# Editing a nanobody against a recombinase catalytic domain

The target is a resolvase/invertase-type recombinase catalytic domain-containing protein: MSEFNRLQTRPTPGPPAPMDAVYARTAADDAAGTACRDQVREVLGLVEDAGKAAVYADARRSGLDADRPALRCLLADLRRGRIRRVVVRDVARLARSETVLEIILREVRAAGVELLTVEGAERHA

The starting binder is a 125-residue nanobody: QVQLVESGGGVVQPGRSLRLSCAASGSTSSISQMGWYRQAPGKQRELVASIWILYEFPNYADSVKGRFTISRDNSKNTMYLQMNSLKPEDTAVYYCYAYKSRDPYVANRPAPDYWGQGTQVTVSS

Predicted starting complex, target first:
């Protein structure tokens, strides 16, 4: 790091700040993925700096299934300290099962990450 | 590989307008977000505007909201920044950037994958 800093003509930024994460999910009847894209647009409107947000989308995936690819990526990034806040339309986007939802919320809480929903600025620590 | 080429910079009087262009070439189908950073002498780079390609969602820094508009022409793989009501504090080198999708389910990165060469914008009487 330090030796290469002497060769640069611009300041090197420090480690990236943790991101706001948008999570969206739609059920199997979202055939073209259009409803999922609309959900993302809605949630991005709540993020103060949407250009620096991370977007995780599971179109046509069951909220009862814990094995969702985008959710898996979100939780992995969250465990690595890359996420400061998760923003969803509502908590059912994360899971339709109370048991699965509690597991996800426990991970979010353990990472010190805020949870916000479209209907309100609720925080779940 | 993606190449980004900026154009449209110049010297203008306060209150005037400029339009920057960023032409993208190469493997552009994997780009998830494009936008503009700027860097004034002695200051850190700052995000000016961005647009999520799939979601067609623009985002702006507070300092340029209402004055700058980001847009894109898909047929030309070209992004534009319309800069109206220019102020001396808008003087900077403007850099086009792009994020490449690394995961089919995730559209974000802590740092851009590609940068243009920069174009100078100078606002002075």
């Amino acid at each position: 790091m330090s030796e290469f800093n002497r060769l640069q003509t611009r300041p090197t930024p420090g480690p990236p700040a943790p991101m706001d994460a948008v999570y969206a999910r739609t059920a199997a009847d979202d055939a073209a993925g259009t409803a999922c894209r609309d959900q993302v647009r809605e949630v991005l409107g709540l993020v103060e700096d949407a250009g620096k947000a991370a977007v995780y989308a599971d179109a046509r995936r069951s909220g009862l299934d814990a094995d969702r690819p985008a959710l898996r990526c979100l939780l992995a990034d969250l465990r690595r300290g890359r996420i400061r806040r998760v923003v969803v339309r509502d908590v059912a986007r994360l899971a339709r099962s109370e048991t699965v939802l509690e597991i996800i919320l426990r991970e979010v809480r353990a990472a010190g990450v805020e949870l916000l929903t479209v209907e309100g600025a609720e925080r779940h620590a | 590989q993606v190449q980004l080429v900026e154009s449209g910079g110049g010297v203008v009087q306060p209150g005037r307008s400029l339009r920057l262009s960023c032409a993208a070439s190469g493997s552009t189908s994997s780009i998830s977000q494009m936008g503009w950073y700027r860097q004034a002498p002695g200051k850190q780079r700052e995000l000016v505007a961005s647009i999520w390609i799939l979601y067609e969602f623009p985002n702006y820094a507070d300092s340029v909201k209402g004055r700058f508009t980001i847009s894109r022409d898909n047929s030309k793989n070209t992004m534009y920044l319309q800069m109206n009501s220019l102020k001396p504090e808008d003087t900077a080198v403007y850099y086009c950037y792009a994020y490449k999708s690394r995961d089919p389910y995730v559209a974000n990165r802590p740092a851009p994958d590609y940068w243009g060469q920069g174009t100078q914008v100078t606002v002075s009487s």

The site takes in a target helix running through Arg37, Val40, Arg41, Leu44 and Gly45, the stretch from Ala50 to Ala53, a strand from Ala54 to Ala57, and a second helix bearing Ala70, Cys73 and Asp77. Numbering is sequential along each chain, with no antibody scheme applied. Every structure, and every gain, loss or tie, is a computational estimate rather than a measurement.

## 1. Glu56Ile

The starting design has no reliably modelled position on the target, so CDR2 residue Glu56 has no known partners. Versus the start, the Glu56Ile mutant is predicted to be the weaker binder. Its placement is also uncertain, leaving no contacts to explain the loss.

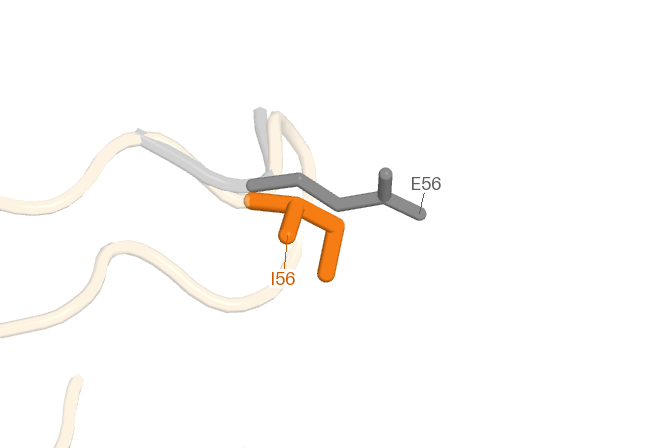
Glu56Ile, with the old binder laid onto the new pose, has the old side chain in gray and the new in orange, while target residues, blue elsewhere, are too distant to draw. Here and below, any dashes link polar atoms that lie close in one sampled model; a bond that most other predictions lack is treated as absent in the text.

## 2. Ser50Val

This edit gives CDR2 residue Ser50, whose partners are unknown, a branched nonpolar side chain. Carrying Ser50Val, the binder is expected to attach less firmly. The docking stays unresolved, as does the cause.

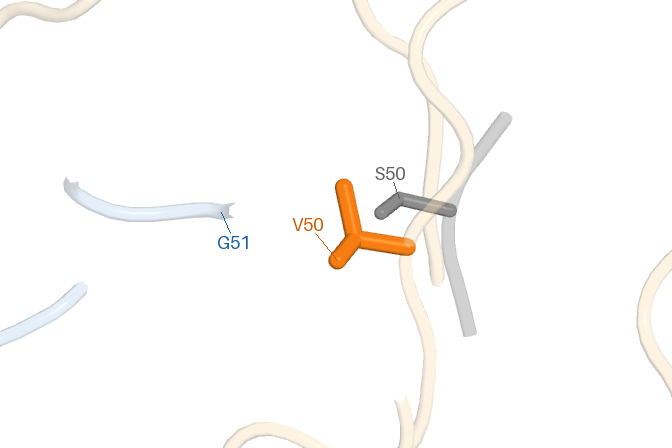
Ser50Val is shown with target Gly51.

## 3. Tyr55Ser

Tyr55 is an aromatic CDR2 residue with no assignable contacts. Once Tyr55Ser is in the sequence, predicted affinity is lower. No dependable pose emerges, though losing the ring may cost useful packing surface.

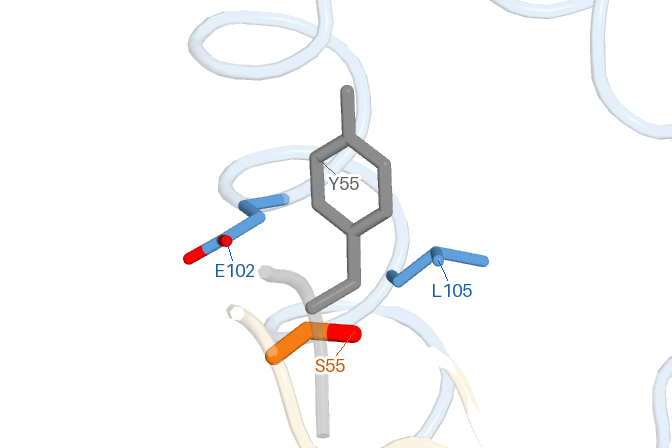
Tyr55Ser is shown with target Glu102 and Leu105, the old binder laid onto the new pose.

## 4. Tyr55Met

The same tyrosine becomes a flexible hydrophobic residue. Tyr55Met lowers computed affinity, again without a settled pose. With both serine and methionine falling short, the ring itself may matter.

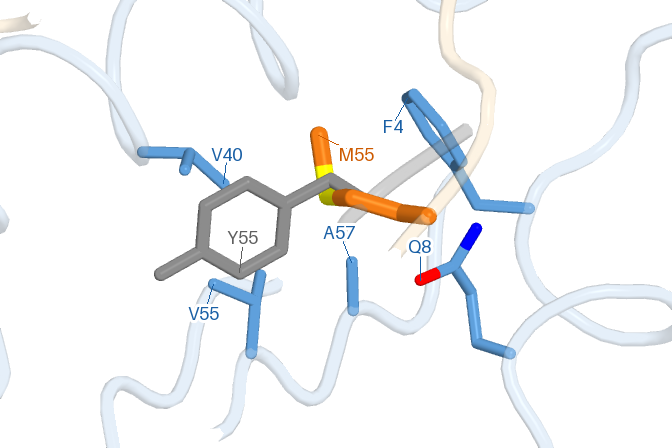
Tyr55Met is shown with target Phe4, Gln8, Val40, Val55 and Ala57, the old binder laid onto the new pose.

## 5. Phe57Trp

Phe57, also in CDR2 and without known partners, gets a larger ring system. With Phe57Trp in place, the binder is predicted to underperform the start. The model is too uncertain to show whether bulk is responsible.

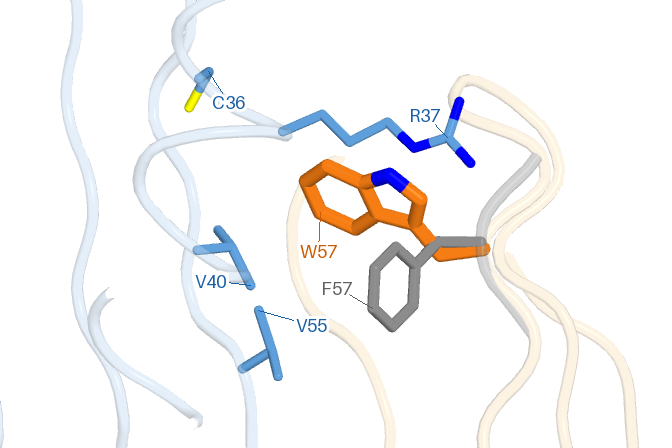
Phe57Trp is shown with target Cys36, Arg37, Val40 and Val55, the old binder laid onto the new pose.

## 6. Arg109Ser

This edit removes a long, positive CDR3 side chain whose contacts are likewise unknown. With Arg109Ser, predicted affinity rises, and this becomes the best design so far. The binder now adopts a definite pose, although Ser109 makes no lasting contact. Perhaps arginine's bulk or charge hinders docking on this arginine-rich target.

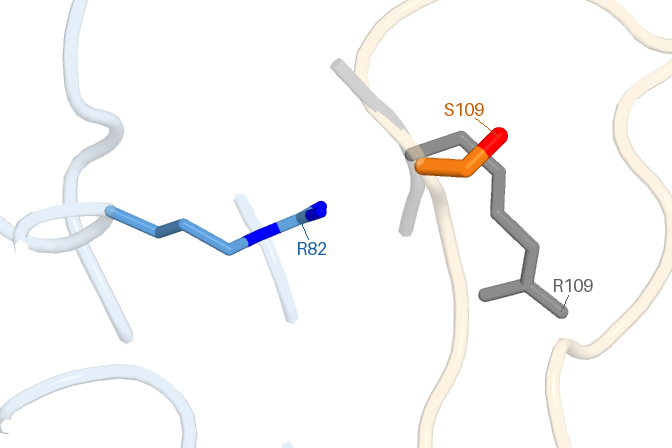
Arg109Ser is shown with target Arg82.

## 7. Ala107Ile

CDR3 residue Ala107 makes a backbone-to-backbone hydrogen bond with target Val55. Versus the best design so far, the Ala107Ile mutant is predicted to be the weaker binder. The pose becomes uncertain again, possibly because a bulky side chain fits poorly where the backbones meet.

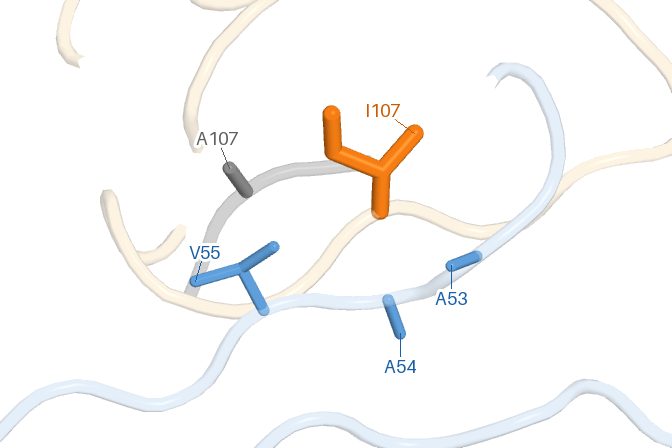
Ala107Ile is shown with target Ala53, Ala54 and Val55, the mutant laid onto the earlier design's pose.

## 8. Phe57Tyr + Asp103Asn

The binder's Phe57 rests against target Leu44, Gly45 and Ala50, while Asp103 in CDR3 grazes target Cys73. Carrying both edits, the binder is predicted to attach more firmly, and both are kept. The new residues touch the same partners, so contacts don't explain the gain. Either the added hydroxyl or the removed negative charge could contribute.

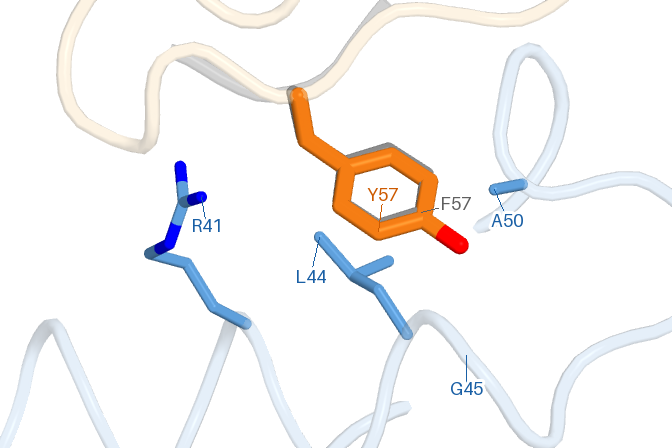
Phe57Tyr is shown with target Arg41, Leu44, Gly45 and Ala50.

## 9. Ala107Ile

This edit returns on the updated design, where Ala107 still pairs with the backbone of target Val55. Once it is in the sequence, modelled affinity is lower. The hydrogen bond survives, but isoleucine gains no new partner. Its extra bulk apparently offers nothing here.

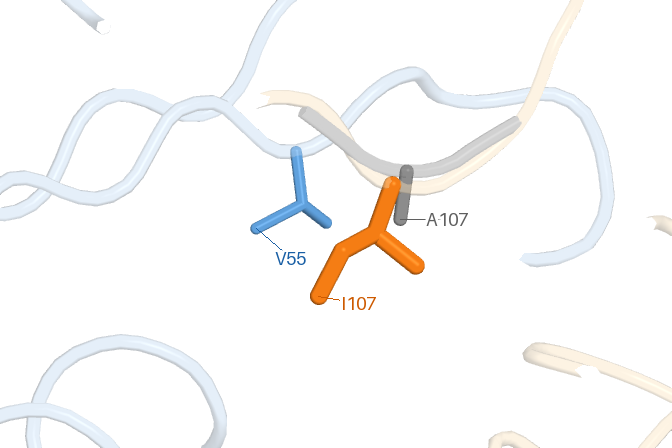
Ala107Ile is shown with target Val55.

## 10. Tyr99Asp

Tyr99 in CDR3 only brushes target Gly51. Tyr99Asp cuts predicted affinity sharply, and the binder no longer docks reliably. So light a contact hardly accounts for that. The ring may support the binder's own loops, or a charge may be poorly tolerated here.

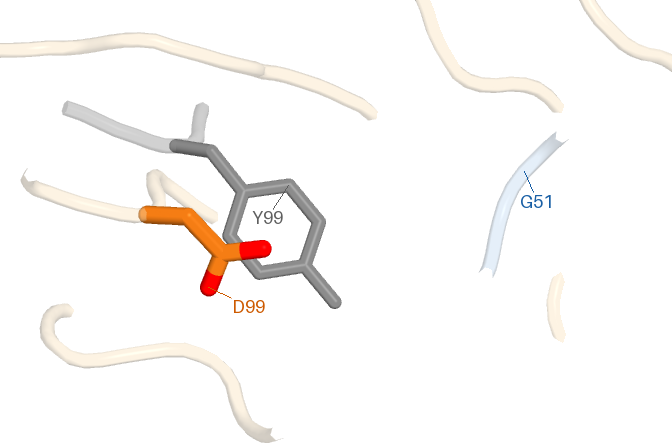
Tyr99Asp is shown with target Gly51.

## 11. Gln33Arg + Ala107Ile

Gln33 in CDR1 lies against target Gly51 and hydrogen-bonds to its backbone, while Ala107 pairs with target Val55. With both edits in place, the binder is expected to underperform the best design so far. Arg33 touches Gly51 without the hydrogen bond, and Ile107 keeps the backbone pairing. Since Ala107Ile is unfavorable alone, the loss cannot be pinned on arginine.

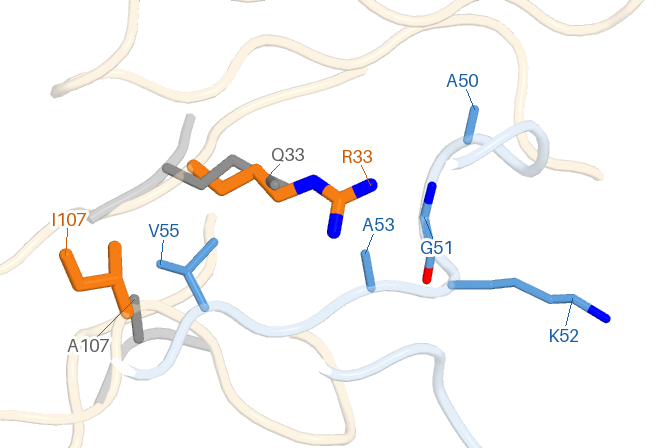
Gln33Arg + Ala107Ile is shown with target Ala50, Gly51, Lys52, Ala53 and Val55.

## 12. Asn108Pro

CDR3 residue Asn108 hydrogen-bonds to the backbone of target Ala53 and leans on target Ala54. With Asn108Pro, computed affinity falls. Proline instead meets target Lys52, and the pose shifts.

The binder's Tyr105 gains contact with target Tyr56 but loses its backbone bond to target Ala57. Binder Val106 trades contact with that tyrosine for a backbone bond to target Val55, and binder Arg102 loses its salt bridge with target Asp77. Proline is rigid and cannot donate a hydrogen bond, which plausibly disturbs the loop's alignment with the strand.

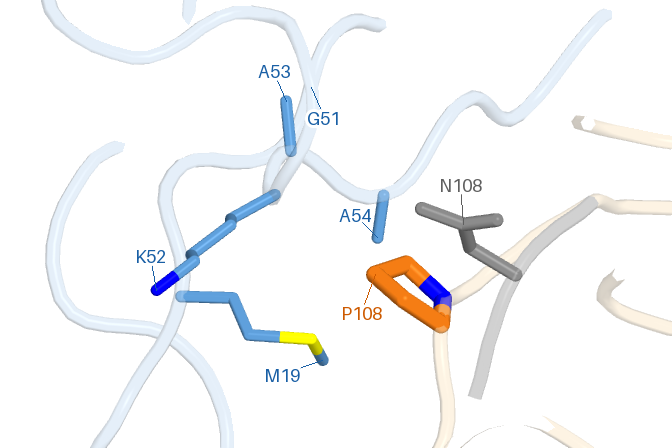
Asn108Pro is shown with target Met19, Gly51, Lys52, Ala53 and Ala54.

## 13. Gln33Arg + Tyr55Phe + Val106Ile

The binder's Gln33 bonds to target Gly51. Its Tyr55 covers target Arg37, Val40, Leu44 and Val55, with a backbone hydrogen bond to Arg41, and its Val106 in CDR3 touches target Tyr56 and Cys73. Versus the best design so far, this mutant is predicted to be the stronger binder, and all three edits carry forward.

Arg33 now bonds to the backbone of target Gly51 and Ala53. Phe55 keeps the tyrosine's contacts except Leu44, and Ile106 additionally reaches target Ala70. As the pose shifts, binder Tyr57, Tyr105 and Asn108 gain contact with target Arg41, Ala57 and Tyr56, respectively. Binder Tyr105 leaves target Pro69, while binder Arg102 loses both its salt bridge with target Asp77 and a potentially repulsive approach to target Arg82.

Arginine suits backbone carbonyls, and the other two edits suit nonpolar surfaces, but none can be credited individually.

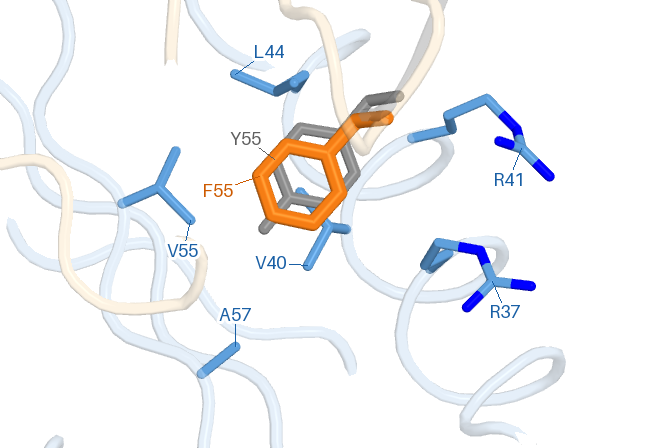
Tyr55Phe is shown with target Arg37, Val40, Arg41, Leu44, Val55 and Ala57.

## 14. Asn59Ile

Asn59 in CDR2 sits against target Ala50 and Gly51. Carrying Asn59Ile, the binder is predicted to attach far less firmly. It loses its defined pose, suggesting that a branched hydrophobe fits badly so close to the target's backbone.

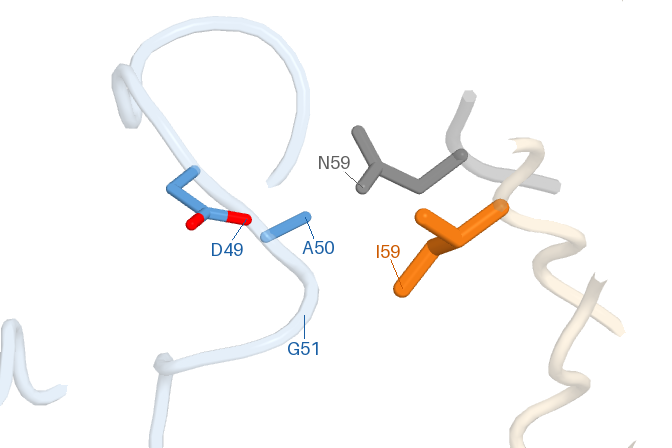
Asn59Ile is shown with target Asp49, Ala50 and Gly51.

## 15. Pro58Thr

Pro58 in CDR2 has no consistent target partner. Once Pro58Thr is in the sequence, predicted affinity is higher, so the edit stays. Threonine has no partner either, and binder Asn59 loses contact with target Gly51. Contacts don't explain the gain, though removing proline may let the loop relax.

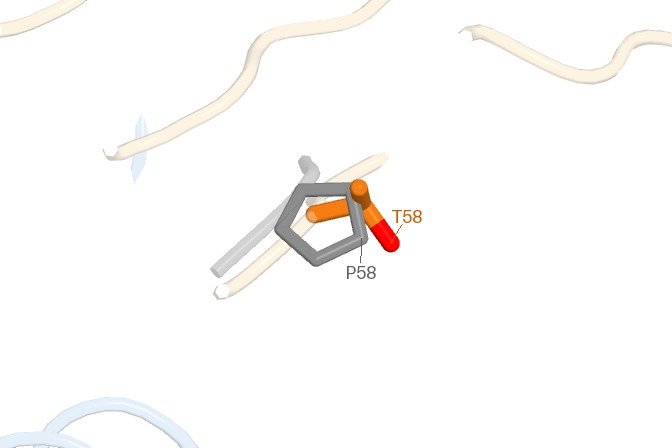
Pro58Thr is shown with no target residue near enough to draw.

## 16. Asn108Asp

In the current pose, the binder's Asn108 rests on target Tyr56 and hydrogen-bonds to target Asp77. Asn108Asp lowers modelled affinity substantially. Aspartate loses both interactions and only skims target Ala54 and Val55. Binder Tyr105 leaves target Arg37, although binder Glu56 gains a backbone bond to target Arg41 and binder Asn59 regains target Gly51.

Like proline, aspartate lacks asparagine's side-chain hydrogen-bond donor, and its charge probably also repels Asp77.

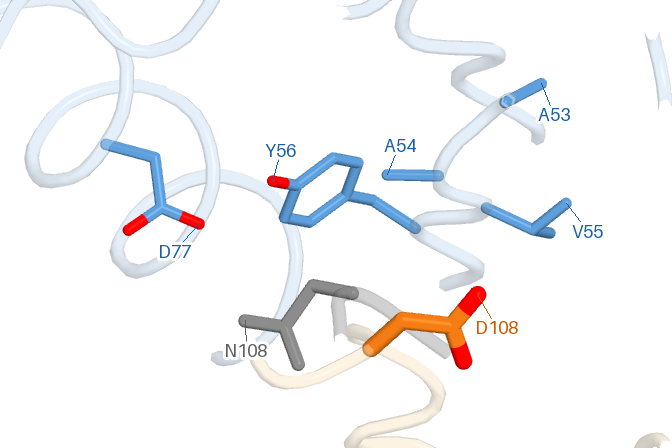
Asn108Asp is shown with target Ala53, Ala54, Val55, Tyr56 and Asp77.

## 17. Ser50Gly

The binder's Ser50 makes marginal contact with target Gly51. With Ser50Gly in place, the binder roughly matches the best design so far in predicted affinity, and serine is retained. Glycine makes no steady contact, and framework residue Leu47 loses touch with target Lys52. Given the earlier loss with valine, small size may matter more than the hydroxyl.

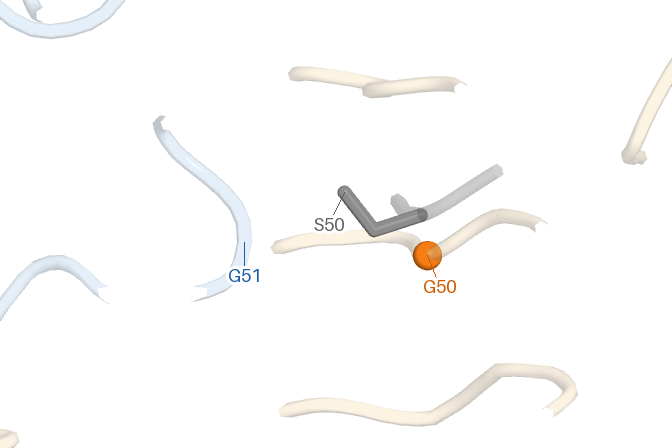
Ser50Gly is shown with target Gly51.

## 18. Arg33Asp + Tyr97Ser + Tyr99Met

Arg33 bonds to the backbone of target Gly51 and Ala53, while CDR3 residues Tyr97 and Tyr99 lightly touch Gly51. With these edits, expected affinity falls steeply, and no reliable pose remains. Aspartate cannot donate hydrogen bonds as arginine does, and two potentially supporting rings disappear. Their separate contributions are unknown.

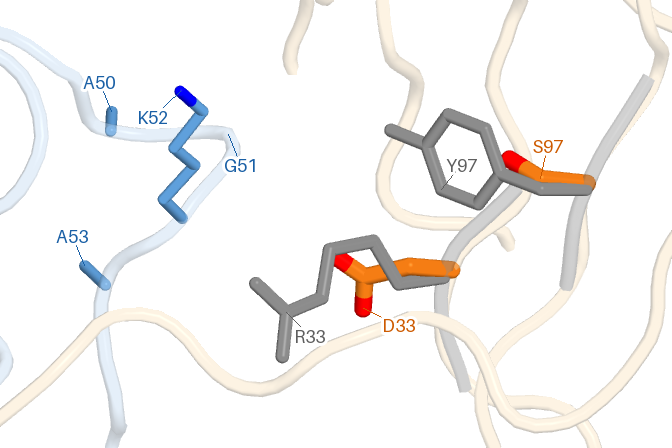
Arg33Asp + Tyr97Ser is shown with target Ala50, Gly51, Lys52 and Ala53, the mutant laid onto the earlier design's pose.

## The resulting design

The overall best is mutant 15, which carries Gln33Arg + Tyr55Phe + Phe57Tyr + Pro58Thr + Asp103Asn + Val106Ile + Arg109Ser. It is predicted to bind far better than the start, with a well-defined interface.

Its sequence is: QVQLVESGGGVVQPGRSLRLSCAASGSTSSISRMGWYRQAPGKQRELVASIWILFEYTNYADSVKGRFTISRDNSKNTMYLQMNSLKPEDTAVYYCYAYKSRNPYIANSPAPDYWGQGTQVTVSS

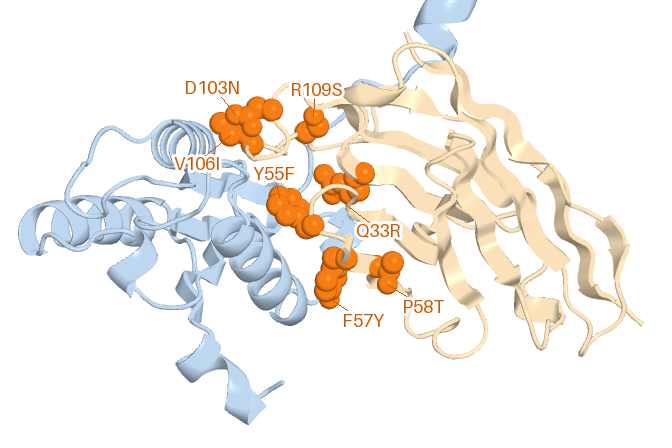
The whole final complex has the target in pale blue, the binder in pale orange, and side chains that differ from the start as orange spheres.

## What this target wants from a binder

The predictions favor an aromatic CDR2 against the target's first helix and adjoining strand. Binder Trp52 covers target Leu44, Ala53 and Val55 and bonds to the Ala50 backbone. Binder Leu54 meets target Arg37, Phe55 covers target Arg37, Val40 and Val55, and Tyr57 lies along target Arg41, Leu44 and Gly45.

In CDR3, they favor backbone pairing, with binder Tyr105 opposite target Ala57 and a small Ala107 opposite target Val55. Hydrophobic Ile106 reaches target Ala70 and Cys73, and Asn108 provides a neutral donor for target Asp77. Around target Ala50 to Ala53, the favored binder has backbone-bonding Arg33, compact, polar Asn59 and nonpolar Leu47.

The modelled results argue against proline or aspartate at binder position 108, isoleucine at 59 or 107, aspartate at 99, and serine or methionine at 55. They also favor a small residue at 50, serine over arginine at 109, and threonine over proline at 58, even though these positions make little or no direct contact.